The target is a phosphoglycerate mutase from Chloroflexota, or possibly one domain of it: MRMIKILLIRHGDTDYVNEALAGRIDSPLNAEGLVQSQRVAKALKHLSINAIYASPLKRTQQTAQPLAKFLRLDVKINHELNQVNFGDWQGLSFDELIQDPNWKIFQENPALAKIPGGEDGIMVRERVSTAILKLINQYPRDAVIAIFSHGSIIRHTISHLIGLSLENLNQIRIAPASITTLAISGNKGKLLHLNQELPVNWL

The starting binder is a nanobody of 113 residues: QVQLQESGGGLVQPGGSLRLSCAASGTGSNLDFMGWYRQAPGKERELVASIDSDDDTIYAESVEGRFTISRDNVKNTLYLQMNSLKPEDTAMYYCRDLDTLSWGQGTQVTVSS

Folding the sequences together gives this model.
Amino acid sequence: MRMIKILLIRHGDTDYVNEALAGRIDSPLNAEGLVQSQRVAKALKHLSINAIYASPLKRTQQTAQPLAKFLRLDVKINHELNQVNFGDWQGLSFDELIQDPNWKIFQENPALAKIPGGEDGIMVRERVSTAILKLINQYPRDAVIAIFSHGSIIRHTISHLIGLSLENLNQIRIAPASITTLAISGNKGKLLHLNQELPVNWL
Amino acid sequence: QVQLQESGGGLVQPGGSLRLSCAASGTGSNLDFMGWYRQAPGKERELVASIDSDDDTIYAESVEGRFTISRDNVKNTLYLQMNSLKPEDTAMYYCRDLDTLSWGQGTQVTVSS
Repeated sequence: MRMIKILLIRHGDTDYVNEALAGRIDSPLNAEGLVQSQRVAKALKHLSINAIYASPLKRTQQTAQPLAKFLRLDVKINHELNQVNFGDWQGLSFDELIQDPNWKIFQENPALAKIPGGEDGIMVRERVSTAILKLINQYPRDAVIAIFSHGSIIRHTISHLIGLSLENLNQIRIAPASITTLAISGNKGKLLHLNQELPVNWL
Repeated sequence: QVQLQESGGGLVQPGGSLRLSCAASGTGSNLDFMGWYRQAPGKERELVASIDSDDDTIYAESVEGRFTISRDNVKNTLYLQMNSLKPEDTAMYYCRDLDTLSWGQGTQVTVSS
């Protein structure tokens, strides 16, 4: 059975990573994030990639740009690949968030958390899964598509395609600039590589 | 195994210049993807500049326009030209191979009146 392959790339480092919840705050890559974007391009530039997609945020587009330049492909913006709308949590430090009991609920089961002004986990799962399926249906079998997005969006994509519940979503680590590869046929996927860091990080 | 040795650090007055060198040696050494990092007292190590195999460069915002990264593939040596130095540039400077993530030993730069 021939399957479309997607490469899910999380944006590179920003000043929010490990410090605060950016959500849809349009933070750019920091200098290390820009180096990471060059490393992603070096790793992927010899693949026969058919298309490159990014979320509408600056950090994902910046992460995609070195690969897009090398391959002479446009970076196509897909708004349904945008980060979770974290509403009133956006901009809060993780030290502030751990004091909110709803943050703990979100970490355990995003479907049960109420994020003031934000999206629930079911809404995110539905828009992401629909967007991925619509996107891949535009390409022939054996196509390879690179998708630059966010940790939560990558987790939702993985979990939907391999059948994990929302209770398991936050058990998956997706590092900045990591690469996750799935092969997809219909509405089912096979996880080929998860959270591939460059160089390899075994722990 | 790649070995990186920095040199050229020292004491300089504000407004002065220094040129750092990083000699790369050992099995598999090359300068295809290299960076300079620095660490000020009490702070985390930060990227100063990088250069890839296509000579595309990245600079930290704090040094852009003042510092220039370059390399000499014949001498297998990476350089950092630092002009218009400020007290804030005081740090231990490290060369790094960005493919293997290997570090050099570091060279101290102190900018003081």

The site comprises the target's Ala31, Glu32, Leu34, Val35, Gln38, Arg39, Lys42, Lys45 and Lys69, all in helices, and Pro199 in a loop. Residues are numbered sequentially along each chain, with no antibody numbering scheme. All structures and binding effects here are model predictions, so experiments might show something different. The starting nanobody, which the model cannot place reliably on the target, is the first lead.

Is S50D+D99Y a good idea or a bad idea for binding? A bad idea, as predicted binding drops. The design adds an acid to the binder's CDR2 and trades one for an aromatic ring in CDR3. Neither version docks convincingly, so contacts cannot explain the drop, and neither replacement can be blamed alone.

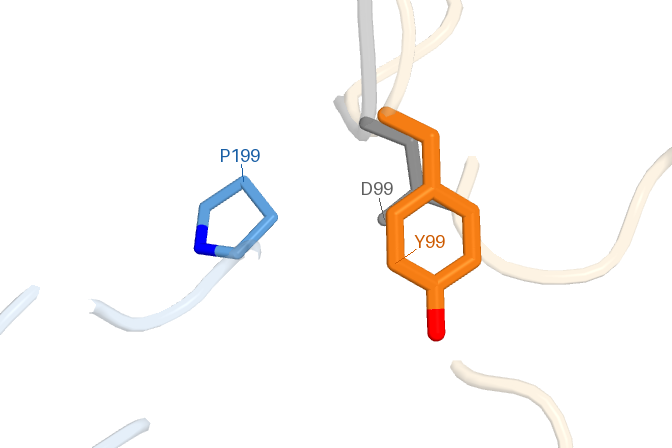
D99Y near target Pro199, with the old binder laid onto the new pose; in close-ups the old side chain is gray, the new one orange and target residues blue. Throughout, dashed lines are the polar contacts of just the one model drawn; the discussion ignores those that don't recur across predictions.

What is the binding consequence of L98I? Predicted binding is reduced. This CDR3 replacement keeps a hydrocarbon side chain but moves its branch closer to the backbone. The binder still has no dependable placement, leaving the cause unclear.

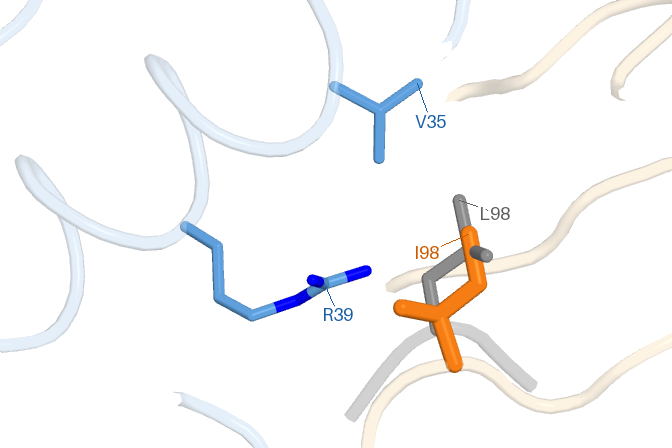
L98I with target Val35 and Arg39.

Does the D56G variant gain or lose affinity? It is predicted to lose affinity. Glycine removes a negative charge from CDR2 and allows the backbone more freedom, but with no trustworthy complex before or after, the loss cannot be traced to a contact.

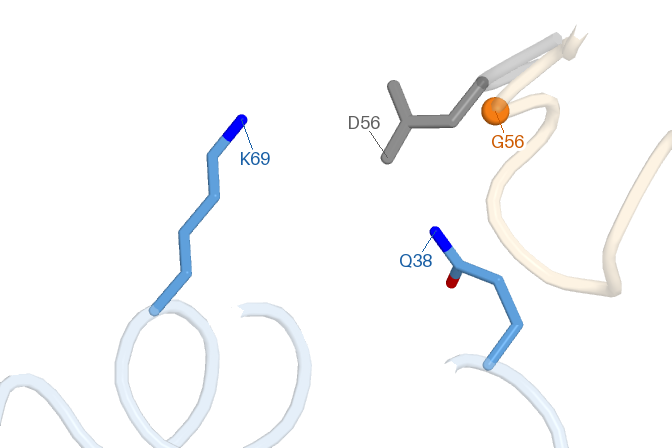
D56G with target Gln38 and Lys69.

Would L98Q be good or bad for binding? Very good: predicted affinity rises sharply, and the binder now takes a defined position. Its Gln98 rests against target Val35 and makes a backbone hydrogen bond to target Arg39. Glutamine offers a short nonpolar stretch ending in a neutral polar tip, which may suit this border between greasy and charged surface better than leucine or isoleucine. This design becomes the current lead.

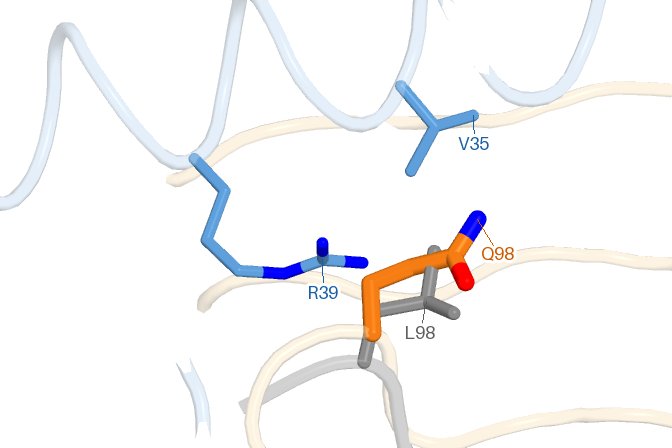
L98Q with target Val35 and Arg39.

How does M34A+D54G affect binding? It enhances predicted binding. Binder position 34, in CDR1, has no lasting contact with the target as either methionine or alanine. In CDR2, Asp54 gives up its salt bridge to target Lys45, and the binder's Ser53 loses its hydrogen bond to the same lysine.

Those losses do not explain a gain. The smaller residues may let the loops settle differently, but neither replacement is tested alone. Both join L98Q in the current lead.

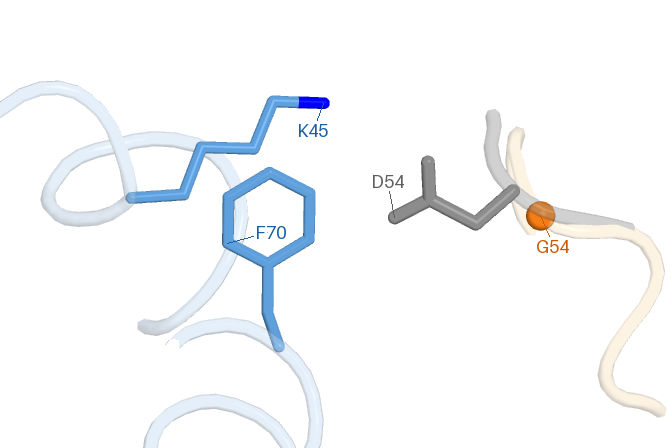
D54G with target Lys45 and Phe70.

Is affinity gained or lost with Q98E? A great deal is lost in the prediction. Glu98 keeps the backbone hydrogen bond to target Arg39 and adds a salt bridge to it, but no longer lies against target Val35. Elsewhere, binder Ser50 gains a hydrogen bond to target Gln38, while binder Tyr37 loses one to target Glu32.

Glutamate has nearly the shape of glutamine, so charge is the likely problem. A new salt bridge may not repay the cost of taking a carboxylate out of water and disturbing other contacts.

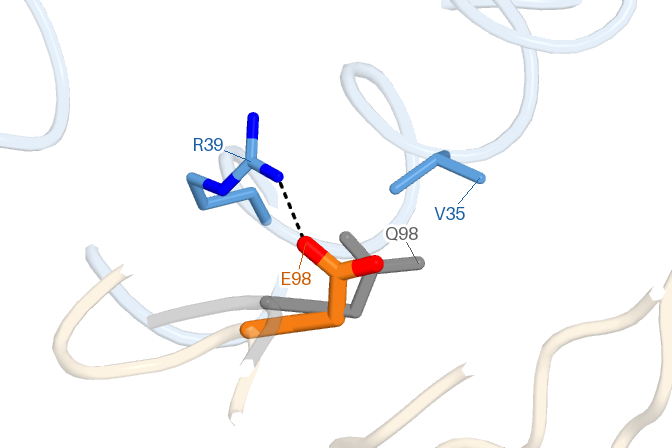
Q98E with target Val35 and Arg39.

Is S53Q a good move or a bad one? Neither, really, since predicted binding holds steady. Ser53 in CDR2 only grazes target Lys45, whereas the longer glutamine hydrogen-bonds to it and leans on target Lys42. These exposed contacts may be worth no more than the cost of ordering a flexible side chain. The current lead keeps serine.

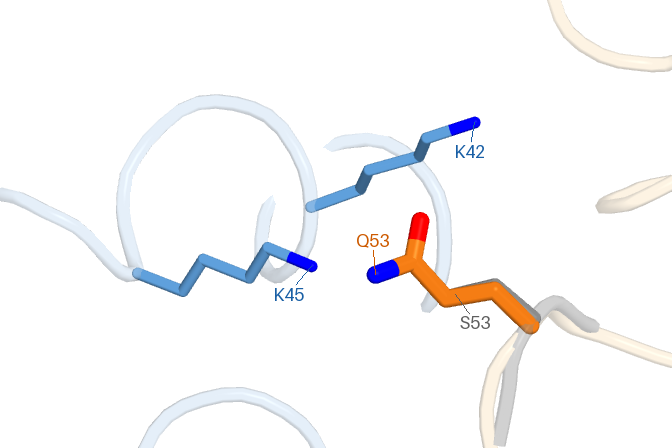
S53Q with target Lys42 and Lys45.

What does I58P do to binding? It greatly reduces predicted binding. In the current lead, Ile58 of CDR2 nestles against target Leu34, Val35 and Gln38. With proline, the model no longer finds a reliable complex. Proline probably covers this largely nonpolar patch less well, and its ring may also distort the backbone.

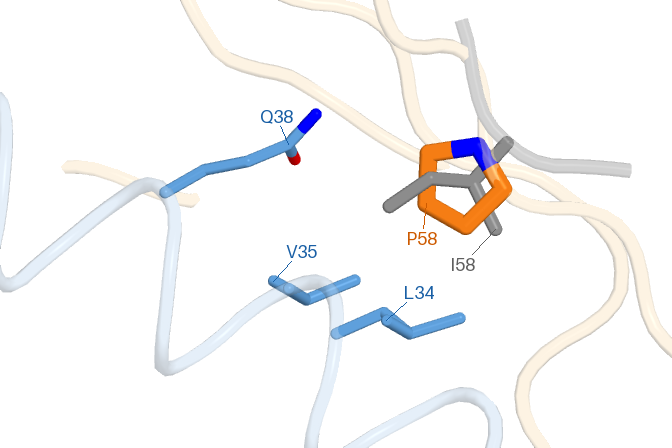
I58P with target Leu34, Val35 and Gln38.

Does Q98G+D99E gain or lose affinity for the target? It loses much of its predicted affinity, along with any clear docking position. Glycine removes the side chain that meets target Val35. Next door, Asp99 lies against target Lys42 and forms a salt bridge with it; glutamate keeps the charge but carries it farther out. Either change could upset CDR3, and this design cannot separate them.

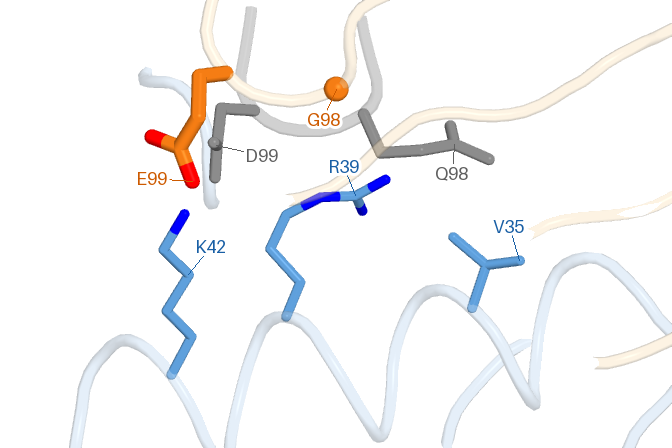
Q98G+D99E laid onto the earlier design's pose, with target Val35, Arg39 and Lys42.

Is D52H a good or bad idea? A very bad one for predicted binding. Asp52 in CDR2 both touches target Gln38 and hydrogen-bonds to it. Histidine keeps the touch but loses the bond, and binder Ile58 also loses contact with Gln38. The bulkier ring seems to disturb the fit around a target residue that several binder positions share.

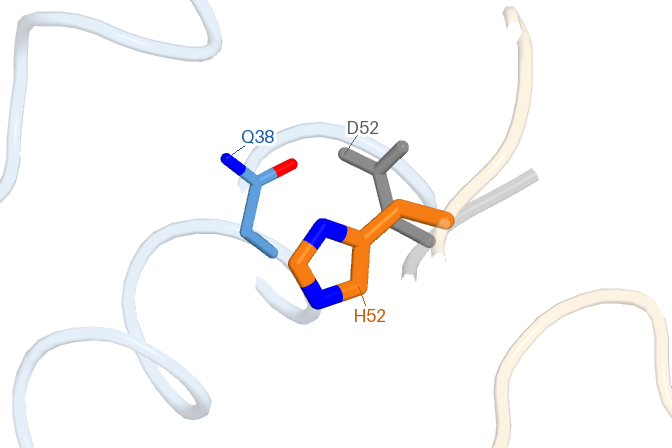
D52H with target Gln38.

What follows for binding from I58T? Predicted binding is strongly reduced, and the placement becomes uncertain. Threonine is branched like isoleucine, but it is smaller and brings a hydroxyl to the patch formed by target Leu34, Val35 and Gln38. Taken with the proline result, this suggests that the position needs enough hydrocarbon, in a suitable shape, to cover that surface.

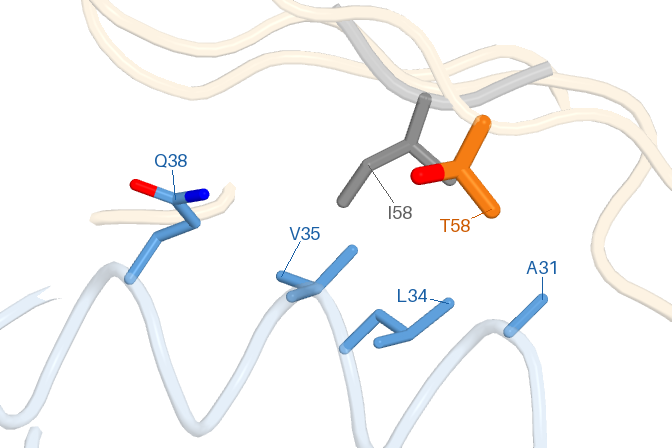
I58T with target Ala31, Leu34, Val35 and Gln38.

Does affinity rise or fall with D56R? Predicted affinity falls steeply. Asp56 in CDR2 forms a salt bridge with target Lys69, while arginine only brushes target Gln38. Reversing the charge removes a partner for the lysine and probably adds repulsion on a face already rich in positive residues.

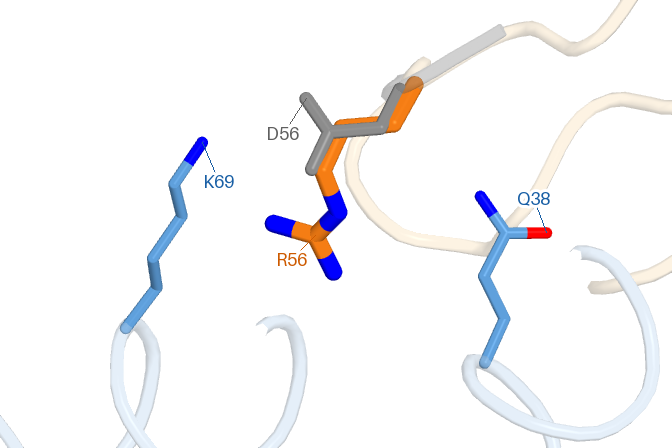
D56R with target Gln38 and Lys69.

Would S50K be a good idea? No, predicted binding drops sharply and the binder cannot be placed with confidence. The small Ser50 of CDR2 sits just within reach of target Val35 and Gln38. A long, charged lysine likely finds too little room there, so even a position with faint contacts can be restrictive.

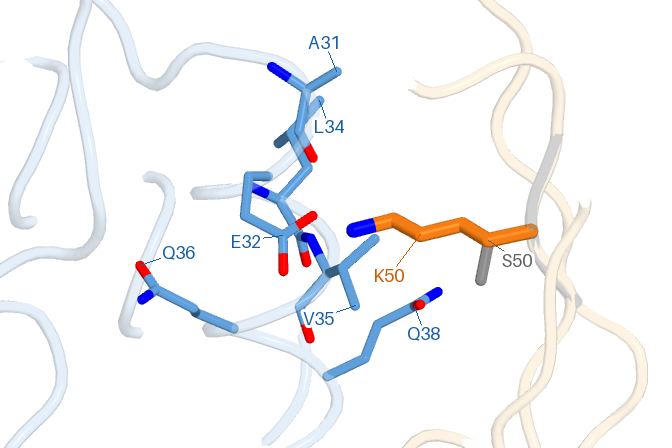
S50K laid onto the earlier design's pose, with target Ala31, Glu32, Leu34, Val35, Gln36 and Gln38.

What is the effect of D99G on binding? Predicted binding is much reduced, and no dependable complex remains. Glycine removes both the salt bridge and the side-chain contact with target Lys42, and may loosen CDR3. With Gln98 left in place, this design points to Asp99 as important in its own right.

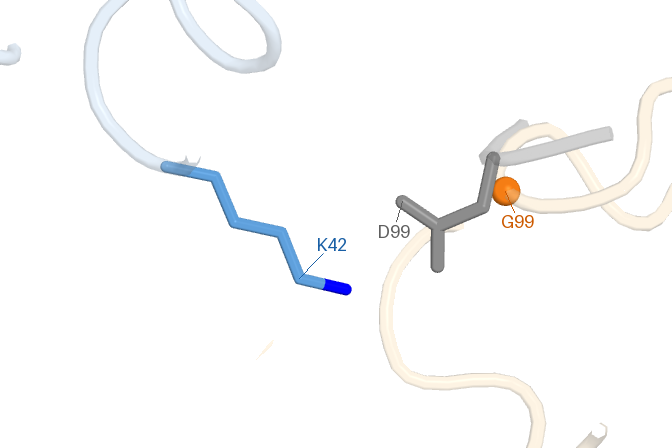
D99G laid onto the earlier design's pose, with target Lys42.

Does the S53D variant gain or lose affinity? It is predicted to gain affinity. Where serine makes only glancing contact with target Lys45, aspartate forms a salt bridge with it and also sits against target Lys42. Glutamine reaches the same two lysines without a benefit, so the negative charge probably makes the difference. S53D is carried into the current lead.

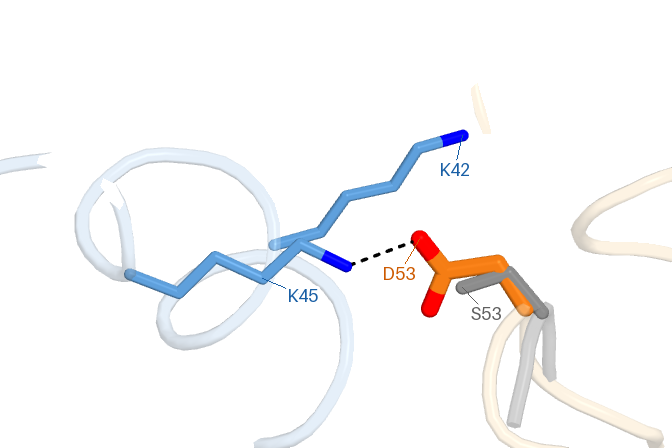
S53D with target Lys42 and Lys45.

Is D56N good or bad for binding? Neither, as predicted binding stays about level. Asn56 preserves the backbone hydrogen bond to target Gln38 and exchanges the salt bridge with target Lys69 for a hydrogen bond. A small polar partner for this lysine appears to be enough, even without a charge. The current lead retains Asp56.

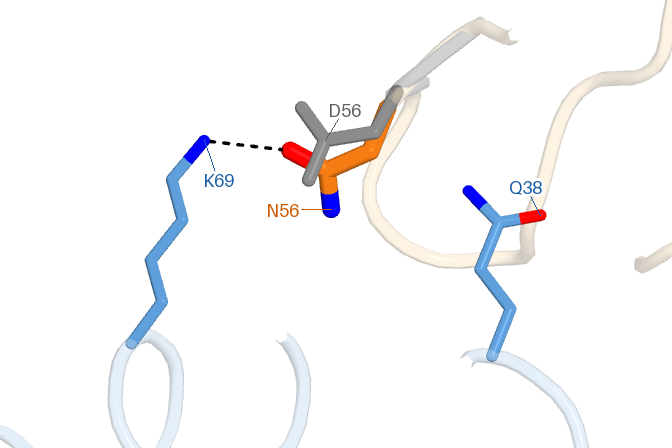
D56N with target Gln38 and Lys69.

What does Q98W mean for binding? A large reduction in predicted binding, with no reliable docking position. Glutamine's contact with target Val35 and backbone bond to target Arg39 can no longer be counted on. The broad, rigid indole is plausibly a poor fit for a spot that accepts a slender, flexible amide.

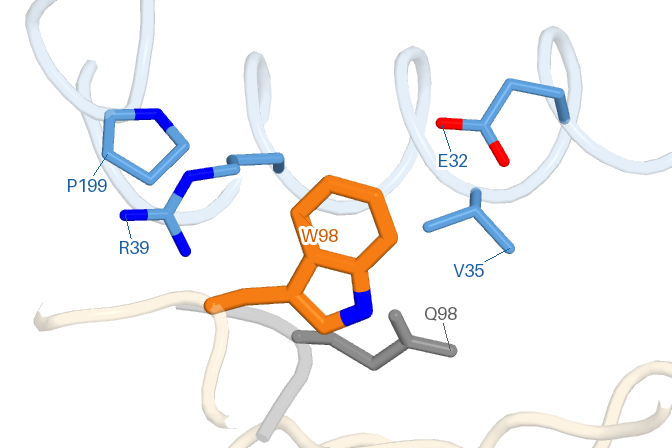
Q98W with target Glu32, Val35, Arg39 and Pro199.

The best design overall carries M34A+S53D+D54G+L98Q. It is predicted to bind far better than the starting nanobody, through a confidently modelled interface, and its sequence is: QVQLQESGGGLVQPGGSLRLSCAASGTGSNLDFAGWYRQAPGKERELVASIDDGDDTIYAESVEGRFTISRDNVKNTLYLQMNSLKPEDTAMYYCRDQDTLSWGQGTQVTVSS

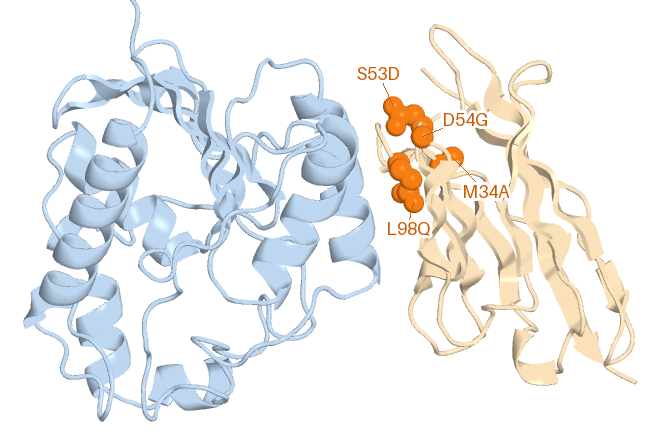
The whole final complex, with the target pale blue, the binder pale orange and the side chains that differ from the start shown as orange spheres.

The predictions favor a binder that covers the target's small nonpolar patch and meets the surrounding polar residues with closely fitting partners. At the center, binder Ile58 supplies hydrocarbon against target Leu34, Val35 and Gln38, while binder Gln98 offers a neutral, slender side chain beside Val35 and a backbone bond to Arg39. Short acidic side chains are favored at binder positions 52, 53 and 99, facing target Gln38, Lys45 and Lys42 respectively. Binder position 56 accepts aspartate or asparagine opposite target Lys69.

Other contacts in the final model are never tested by replacement. Binder Phe33 lies against target Val35, Gln38 and Arg39. The framework's Tyr37 hydrogen-bonds to target Glu32, and its Leu47 meets target Ala31. Binder Arg96 forms a salt bridge with Glu32 despite sitting near the like-charged Arg39, and binder Leu101 rests on target Pro199.

In the binder, the predictions argue against long positive side chains at 50 and 56, histidine at 52, proline or threonine at 58, glycine at 99, and an acid or a bulky hydrophobic residue at 98. They favor negative charge selectively: it helps at 53 beside the target's lysines, but is costly at 98 even though it makes a salt bridge there.